Sequence variants of a nanobody against a Toprim domain-containing protein

Target, a Toprim domain-containing protein from Candidatus Bathyarchaeota archaeon: MNSSIRRKLEEIEKTIRKLISQSESGVPIIVEGRRDEVALRRLKIQGEIICLKARGDSFHDFTWNLTGDREVAVLTDFDREGTYLAARLVDELTHMKVKADITAWKRLKALCRPDVRAVEELAEYVERLRRESASD

Starting nanobody (VHH), numbered sequentially along the chain: EVQLVESGGRLVRTGGSLRLSCAASGRTSSIATMGWFRQAPGKEREVVAAIYWDDGYTWHADFVKGRFTISRDNAKNTVYLQMNSLKPEDTAVYYCAMVLPKIRSRSFDYWGQGTQVTVSS

This is the structural model for those sequences.
Amino acid sequence: MNSSIRRKLEEIEKTIRKLISQSESGVPIIVEGRRDEVALRRLKIQGEIICLKARGDSFHDFTWNLTGDREVAVLTDFDREGTYLAARLVDELTHMKVKADITAWKRLKALCRPDVRAVEELAEYVERLRRESASD
Amino acid sequence: EVQLVESGGRLVRTGGSLRLSCAASGRTSSIATMGWFRQAPGKEREVVAAIYWDDGYTWHADFVKGRFTISRDNAKNTVYLQMNSLKPEDTAVYYCAMVLPKIRSRSFDYWGQGTQVTVSS
Repeated sequence: MNSSIRRKLEEIEKTIRKLISQSESGVPIIVEGRRDEVALRRLKIQGEIICLKARGDSFHDFTWNLTGDREVAVLTDFDREGTYLAARLVDELTHMKVKADITAWKRLKALCRPDVRAVEELAEYVERLRRESASD
Repeated sequence: EVQLVESGGRLVRTGGSLRLSCAASGRTSSIATMGWFRQAPGKEREVVAAIYWDDGYTWHADFVKGRFTISRDNAKNTVYLQMNSLKPEDTAVYYCAMVLPKIRSRSFDYWGQGTQVTVSS
């Protein structure tokens, strides 16, 4: 139990460190809403975070604006809607020759489901695992 | 500020051709992307074609592929849309759009006022 939790936490932390590094290099992270952004800030992600649902823009207007970046990381929620949005972002952005990186999304989904369904829950989940793995 | 001025929209017959142009003016140090959108009455605005300014890569929406061609004149900060084999379904207001490279972790986009293209049967 404890060693399984520590191994899971190590893989989650590794994924978050890669995402932090990617964000510091100037790659913006797309999330669904502001609560997701708050969670990522708690996890020490300091680069640009763009909220898909914060503007009244059409999906096409949103993806057009991203052509200024040529690469983005996608971190939508881990539920059915978030999976659909990730796929749609990849399809639209690839068509416009913008790299849509879902590597962190896929890894975190695999490690954190079913306990985490939304990115907004991720910071508290990681903090809980840290406490549990620190217990003897 | 940046200003985008479209020109060239008019009434044409089905099967006809039309060339739109859009000149960017004002305070810009560089351009990331320029392109064309269109909006028909009662429909959502949709991207038609785009060009990346750094390498000249072009992209065209599937519904215009083979009929429309985006091109540019770097010296004039101008983008063109050559529209051939026009159909009544191409009737829309055509907008020029531009994205600047990021400034302080923020992208800026600009839009023209639009030019009307009407394709009659």

All structures and binding outcomes below were predicted computationally, and none was measured.

1. Bearing the R106G replacement, the binder was predicted to bind less strongly than the starting design, which served as the first template. R106, in CDR3, had only grazed target E48, yet the glycine variant could not be placed reliably on the target. So marginal a contact did not readily explain the loss. The template was kept.

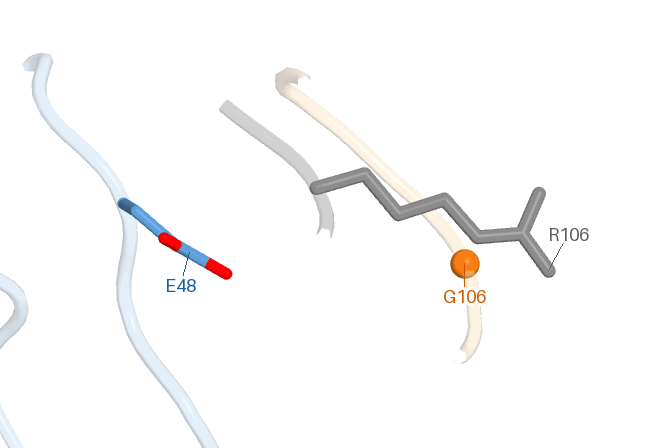
R106G near target E48, with the variant laid onto the template's pose (old side chain gray, new one orange, target residues blue). These views use one predicted model apiece and draw its polar contacts as dashes; a bond that most other predictions lack is treated as absent in the text.

2. With Y52F+Y57S, binding was expected to decrease relative to the template. In CDR2, Y52 had rested against target T67, R70 and M96 and hydrogen-bonded to the M96 backbone, while binder Y57 had lain against target K97. Phenylalanine lacks the hydroxyl for that bond, a possible cause of the decline, but the variant had no dependable pose and the two replacements could not be separated. Neither was retained.

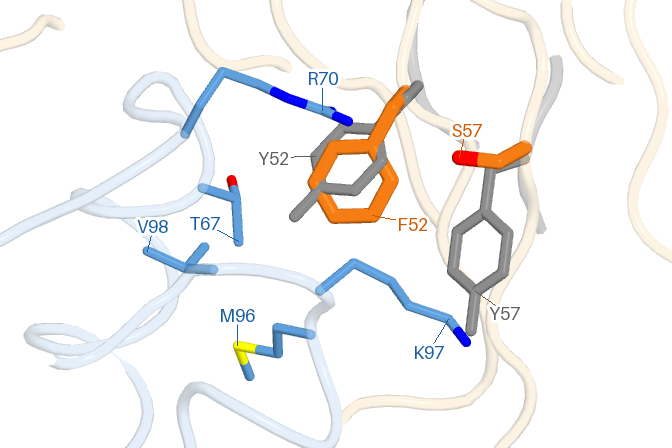
Y52F+Y57S with target T67, R70, M96, K97 and V98.

3. In predicted binding, the D54K+K102S variant was impaired. Binder D54 (CDR2) had formed a salt bridge with target R70, and binder K102 (CDR3) had formed others with target E48 and D69. No clear binding mode emerged for the variant, which was discarded. Placing a positive charge near an arginine while removing one from an acidic patch plausibly spoiled the charge match.

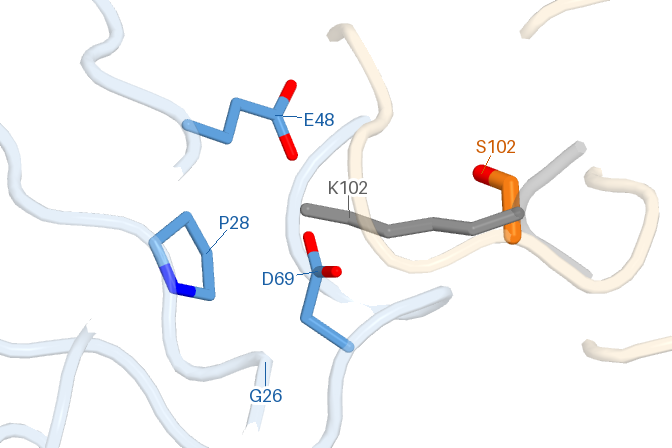
K102S near target P28, E48 and D69, with the variant laid onto the template's pose.

4. When Y52A+K102V was assessed, the binder was predicted to underperform the template, which remained in place. Alanine removed the ring and hydroxyl that had engaged target T67, R70 and M96, and valine could not pair with target E48 or D69. Either loss might have mattered, although the variant's position was too uncertain to show new contacts.

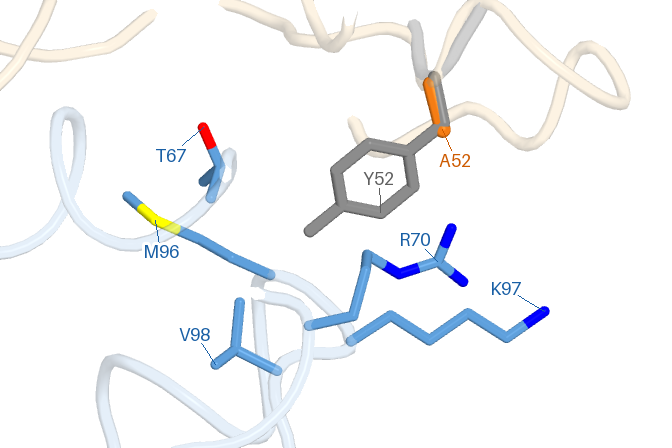
Y52A near target T67, R70 and M96, with the variant laid onto the template's pose.

5. In the model, A32V+Y57G appeared to leave the binder worse at binding, and the pair was dropped. A32, in CDR1, had lightly brushed target G68, and binder Y57 had leaned on target K97. Valine may have crowded the target loop, or glycine may have loosened CDR2, but there was no reliable complex against which to check either idea.

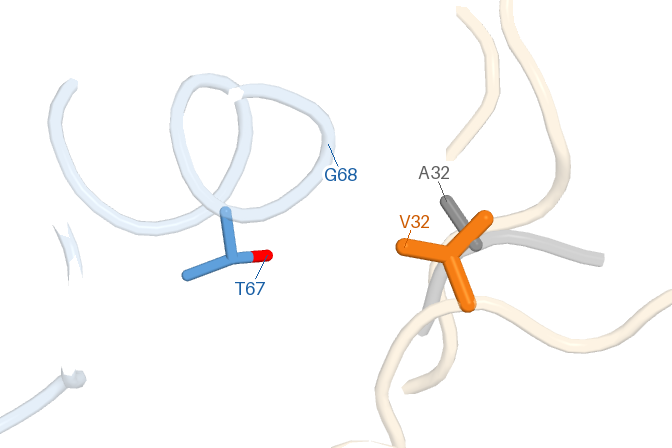
A32V with target T67 and G68.

6. Bearing Y57S+P101K, the binder was predicted to bind more strongly. S57 gave up the tyrosine's packing against target K97 and only skimmed target R70, while K101, in CDR3, made no consistent contact. Nearby, however, the backbone of binder T58 gained a hydrogen bond to target K97, and binder W59 gained packing against that lysine and a hydrogen bond to the target M96 backbone. A smaller residue at position 57 may have let this stretch settle closer, although neither replacement was tested alone and Y57S had fared worse alongside Y52F. This variant became the template.

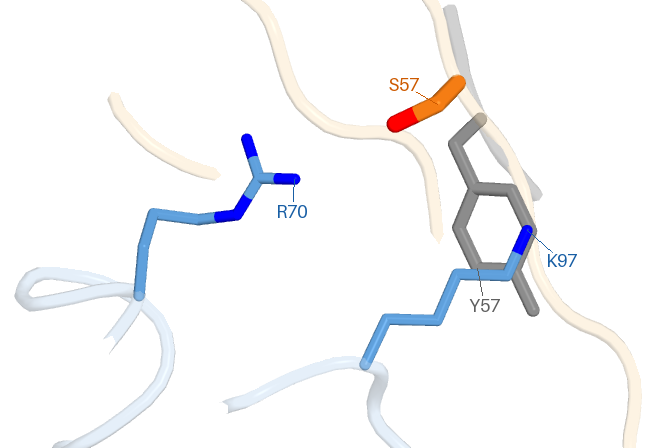
Y57S with target R70 and K97.

7. Once V99A+S105H was introduced, binding was expected to fall far below that of the template. In CDR3, V99 had packed against target W64, and binder S105 against target E48. Alanine would cover less of the tryptophan's hydrophobic ring, and histidine might not fit where serine had. Both explanations remained tentative because the variant found no well-defined pose. It was not carried forward.

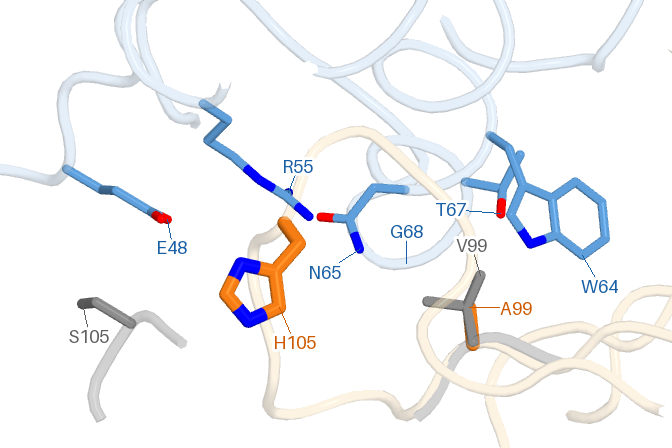
V99A+S105H near target E48, R55, W64 and N65, with the variant laid onto the template's pose.

8. In terms of computed binding, the D109S variant was improved. D109, in CDR3, had made only glancing contact with target R55 and N65, whereas serine hydrogen-bonded to N65. A small neutral hydroxyl apparently suited this amide better than a carboxylate, which is costly to remove from water. The gain came even though binder K102 ceased to pack against target E48, and D109S joined the template.

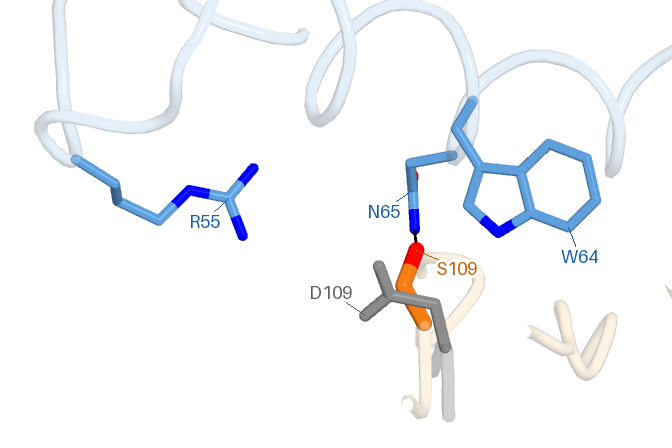
D109S with target R55, W64 and N65.

9. On assessment of D55G+S109T, the modelled binder fell far short of the template, which was kept. T109 preserved the hydrogen bond to target N65 and added packing and a hydrogen bond with target W64. In CDR2, however, G55 lost the aspartate's light contact with target R70. Binder D54 and Y52 also let go of that arginine, and Y52 lost its bond to the target M96 backbone. These losses suggested that glycine had unsettled the loop, though threonine could have contributed.

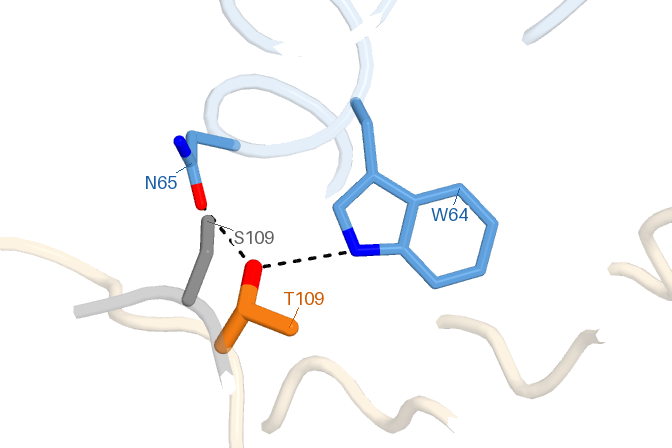
S109T with target W64 and N65.

10. In the model, S57T+R106G appeared to leave the binder better at binding, and the pair entered the template. T57, like serine, scarcely reached target R70 and K97, and G106 gave up the arginine's salt bridge to target E48 and packing against target I50. The gains lay elsewhere: binder A32 packed against target G68, binder T33 hydrogen-bonded to the target T67 backbone, and binder D55 formed a salt bridge with target R70. The binder may have reseated itself. Since R106G alone had been unfavorable in round 1, either its effect depended on the surrounding sequence or S57T outweighed it.

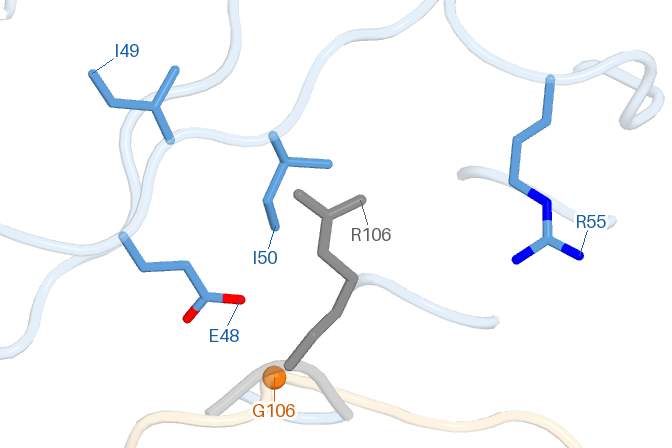
R106G with target E48, I49, I50 and R55.

11. Bearing Y52E+W59L, the binder was predicted to bind much less strongly. The two CDR2 aromatics had together covered target T67, R70, M96 and K97, and each had hydrogen-bonded to the M96 backbone. Their replacements merely brushed M96, and CDR1 lost contacts with target T67 and G68. New contacts from binder K102 to target E48, G68 and D69 apparently could not compensate, and the template was unchanged.

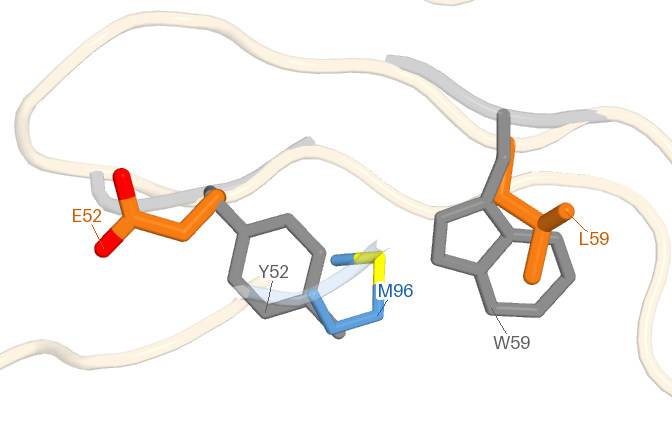
Y52E+W59L near target M96, with the template laid onto the variant's pose.

12. With Y52F+S109G, binding was expected to decrease, so the template was retained. F52 still lay against target T67 and R70 and also reached K97, but the hydrogen bond to the target M96 backbone was gone. G109 lost the serine's bond to target N65, and the binder S107 backbone lost its own bond to that residue. Binder W111 also parted from target D61. The result was consistent with a role for one or both of the deleted hydroxyls.

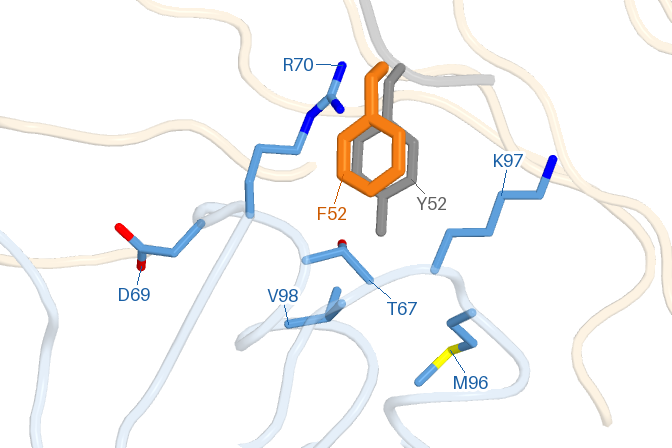
Y52F with target T67, R70, M96 and K97.

13. In predicted binding, the S107Y+S109Q variant was severely impaired, and it was set aside. Both CDR3 serines had hydrogen-bonded to target N65, S107 through its backbone. Y107 instead packed against target I50, R55 and N65, and binder Q109 against target W64. Binder K101 and W111 lost their packing with target D69 and D61, respectively. Added bulk here seemed a poor exchange for well-placed hydrogen bonds.

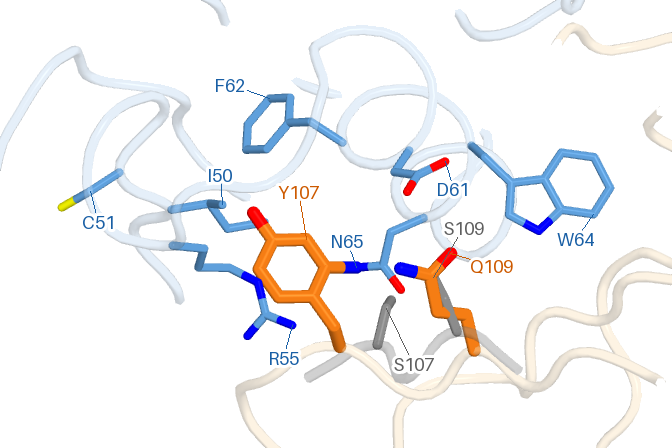
S107Y+S109Q with target I50, R55, D61, W64 and N65.

14. When D55Y was assessed, the binder was predicted to underperform the template by a wide margin. The aspartate had formed a salt bridge with target R70, whereas tyrosine found no stable partner. Binder Y52 gained packing against target M96 and K97, but binder A32 and T33 lost contacts with target G68 and T67. This single replacement suggested that an acidic residue at position 55 helped seat CDR1 as well as CDR2, and it agreed with the poor result of the D55G variant. D55 was kept.

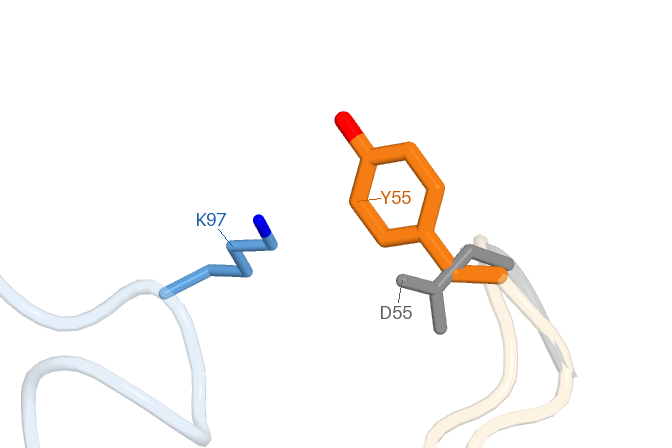
D55Y near target K97, with the template laid onto the variant's pose.

15. In the model, W59L+G106H appeared to leave the binder far worse at binding. L59 still packed against target M96 and K97 but had no indole NH to offer the M96 backbone, and binder H106 only grazed target E48 and R55. Binder framework residue V47 shifted from target W64 to M96, and CDR1 again lost contacts. As in round 11, leucine seemed an inadequate substitute for tryptophan, although it was never tested alone. Neither replacement was adopted.

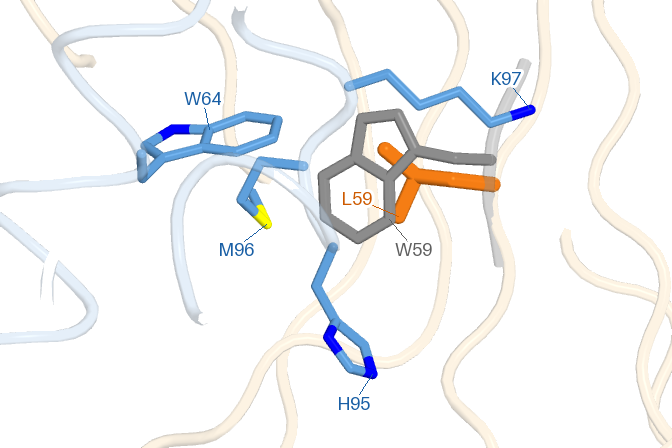
W59L with target W64, H95, M96 and K97.

16. Bearing V99Y, the binder was predicted to bind much less strongly than the template. Valine had sat against target W64, whereas tyrosine reached target N65 and G68 and hydrogen-bonded to the N65 backbone. Binder K101 lost its salt bridge to target E48 and its packing against D69, and binder A32 left target G68. The larger ring probably displaced neighboring contacts worth more than its own, and valine was retained.

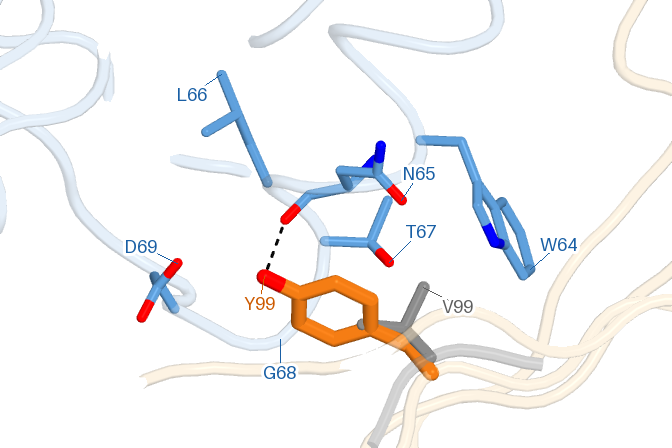
V99Y with target W64, N65, G68 and D69.

17. Once D54E+W59K was introduced, binding was expected to drop sharply, and the template stood. Despite keeping the charge, E54 lost the salt bridge to target R70, which suggested that side-chain length mattered. Binder K59 exchanged the tryptophan's contacts with target M96 and K97 for a salt bridge to target E92. Further ion pairs formed with target K97 and E48, but contacts with target W64, T67 and G68 were lost. The share of each replacement was unresolved.

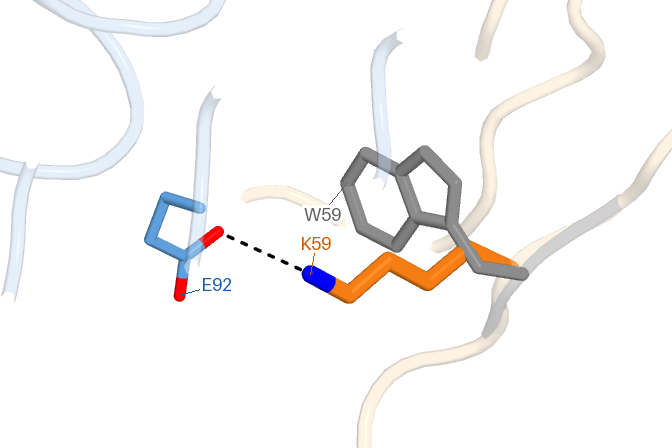
W59K near target E92, with the template laid onto the variant's pose.

The best design was the template from round 10, which carried Y57T+P101K+R106G+D109S relative to the start. It was predicted to bind far better than the starting design, and its interface was modelled with confidence.

Final nanobody: EVQLVESGGRLVRTGGSLRLSCAASGRTSSIATMGWFRQAPGKEREVVAAIYWDDGTTWHADFVKGRFTISRDNAKNTVYLQMNSLKPEDTAVYYCAMVLKKIRSGSFSYWGQGTQVTVSS

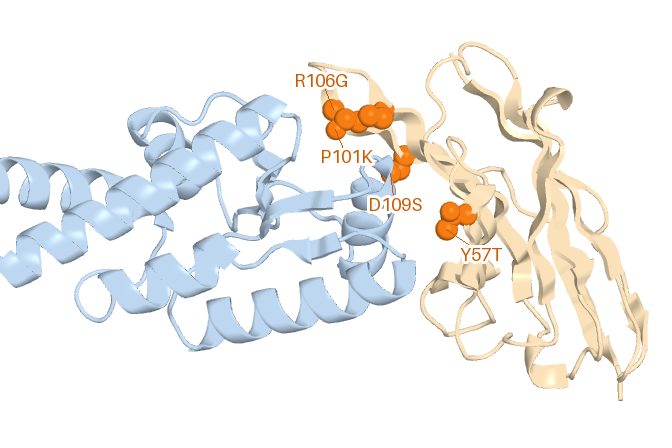
The whole final complex, with the target pale blue, the binder pale orange and the side chains that differ from the start as orange spheres.

The predictions favored a binder that enclosed the helical target residue W64 in a largely hydrophobic surface, built from binder T33, F37, V47, A50, A97, V99 and W111, with binder R45 pairing with target D61 alongside. At binder position 99, valine fared better than variants carrying a smaller or larger residue. In CDR2, the preference was for aromatics able to donate a hydrogen bond, Y52 and W59, both directed at the target M96 backbone, and for aspartates at 54 and 55 facing target R70. A small hydroxyl-bearing residue at binder position 57 accompanied added contacts around target K97.

In CDR3, the predictions favored serines at 107 and 109 bonding to target N65, with D109S the only gain traced to a single replacement. They also favored a lysine facing target E48 and D69, a role held by binder K102 at the start and K101 at the end. Glycine at binder position 106 was accommodated only in the later sequence. The predictions generally disfavored removing the CDR2 rings or acids, adding bulk around target W64 and N65, and drawing binder A32 and T33 away from target G68 and T67, even when new salt bridges formed elsewhere.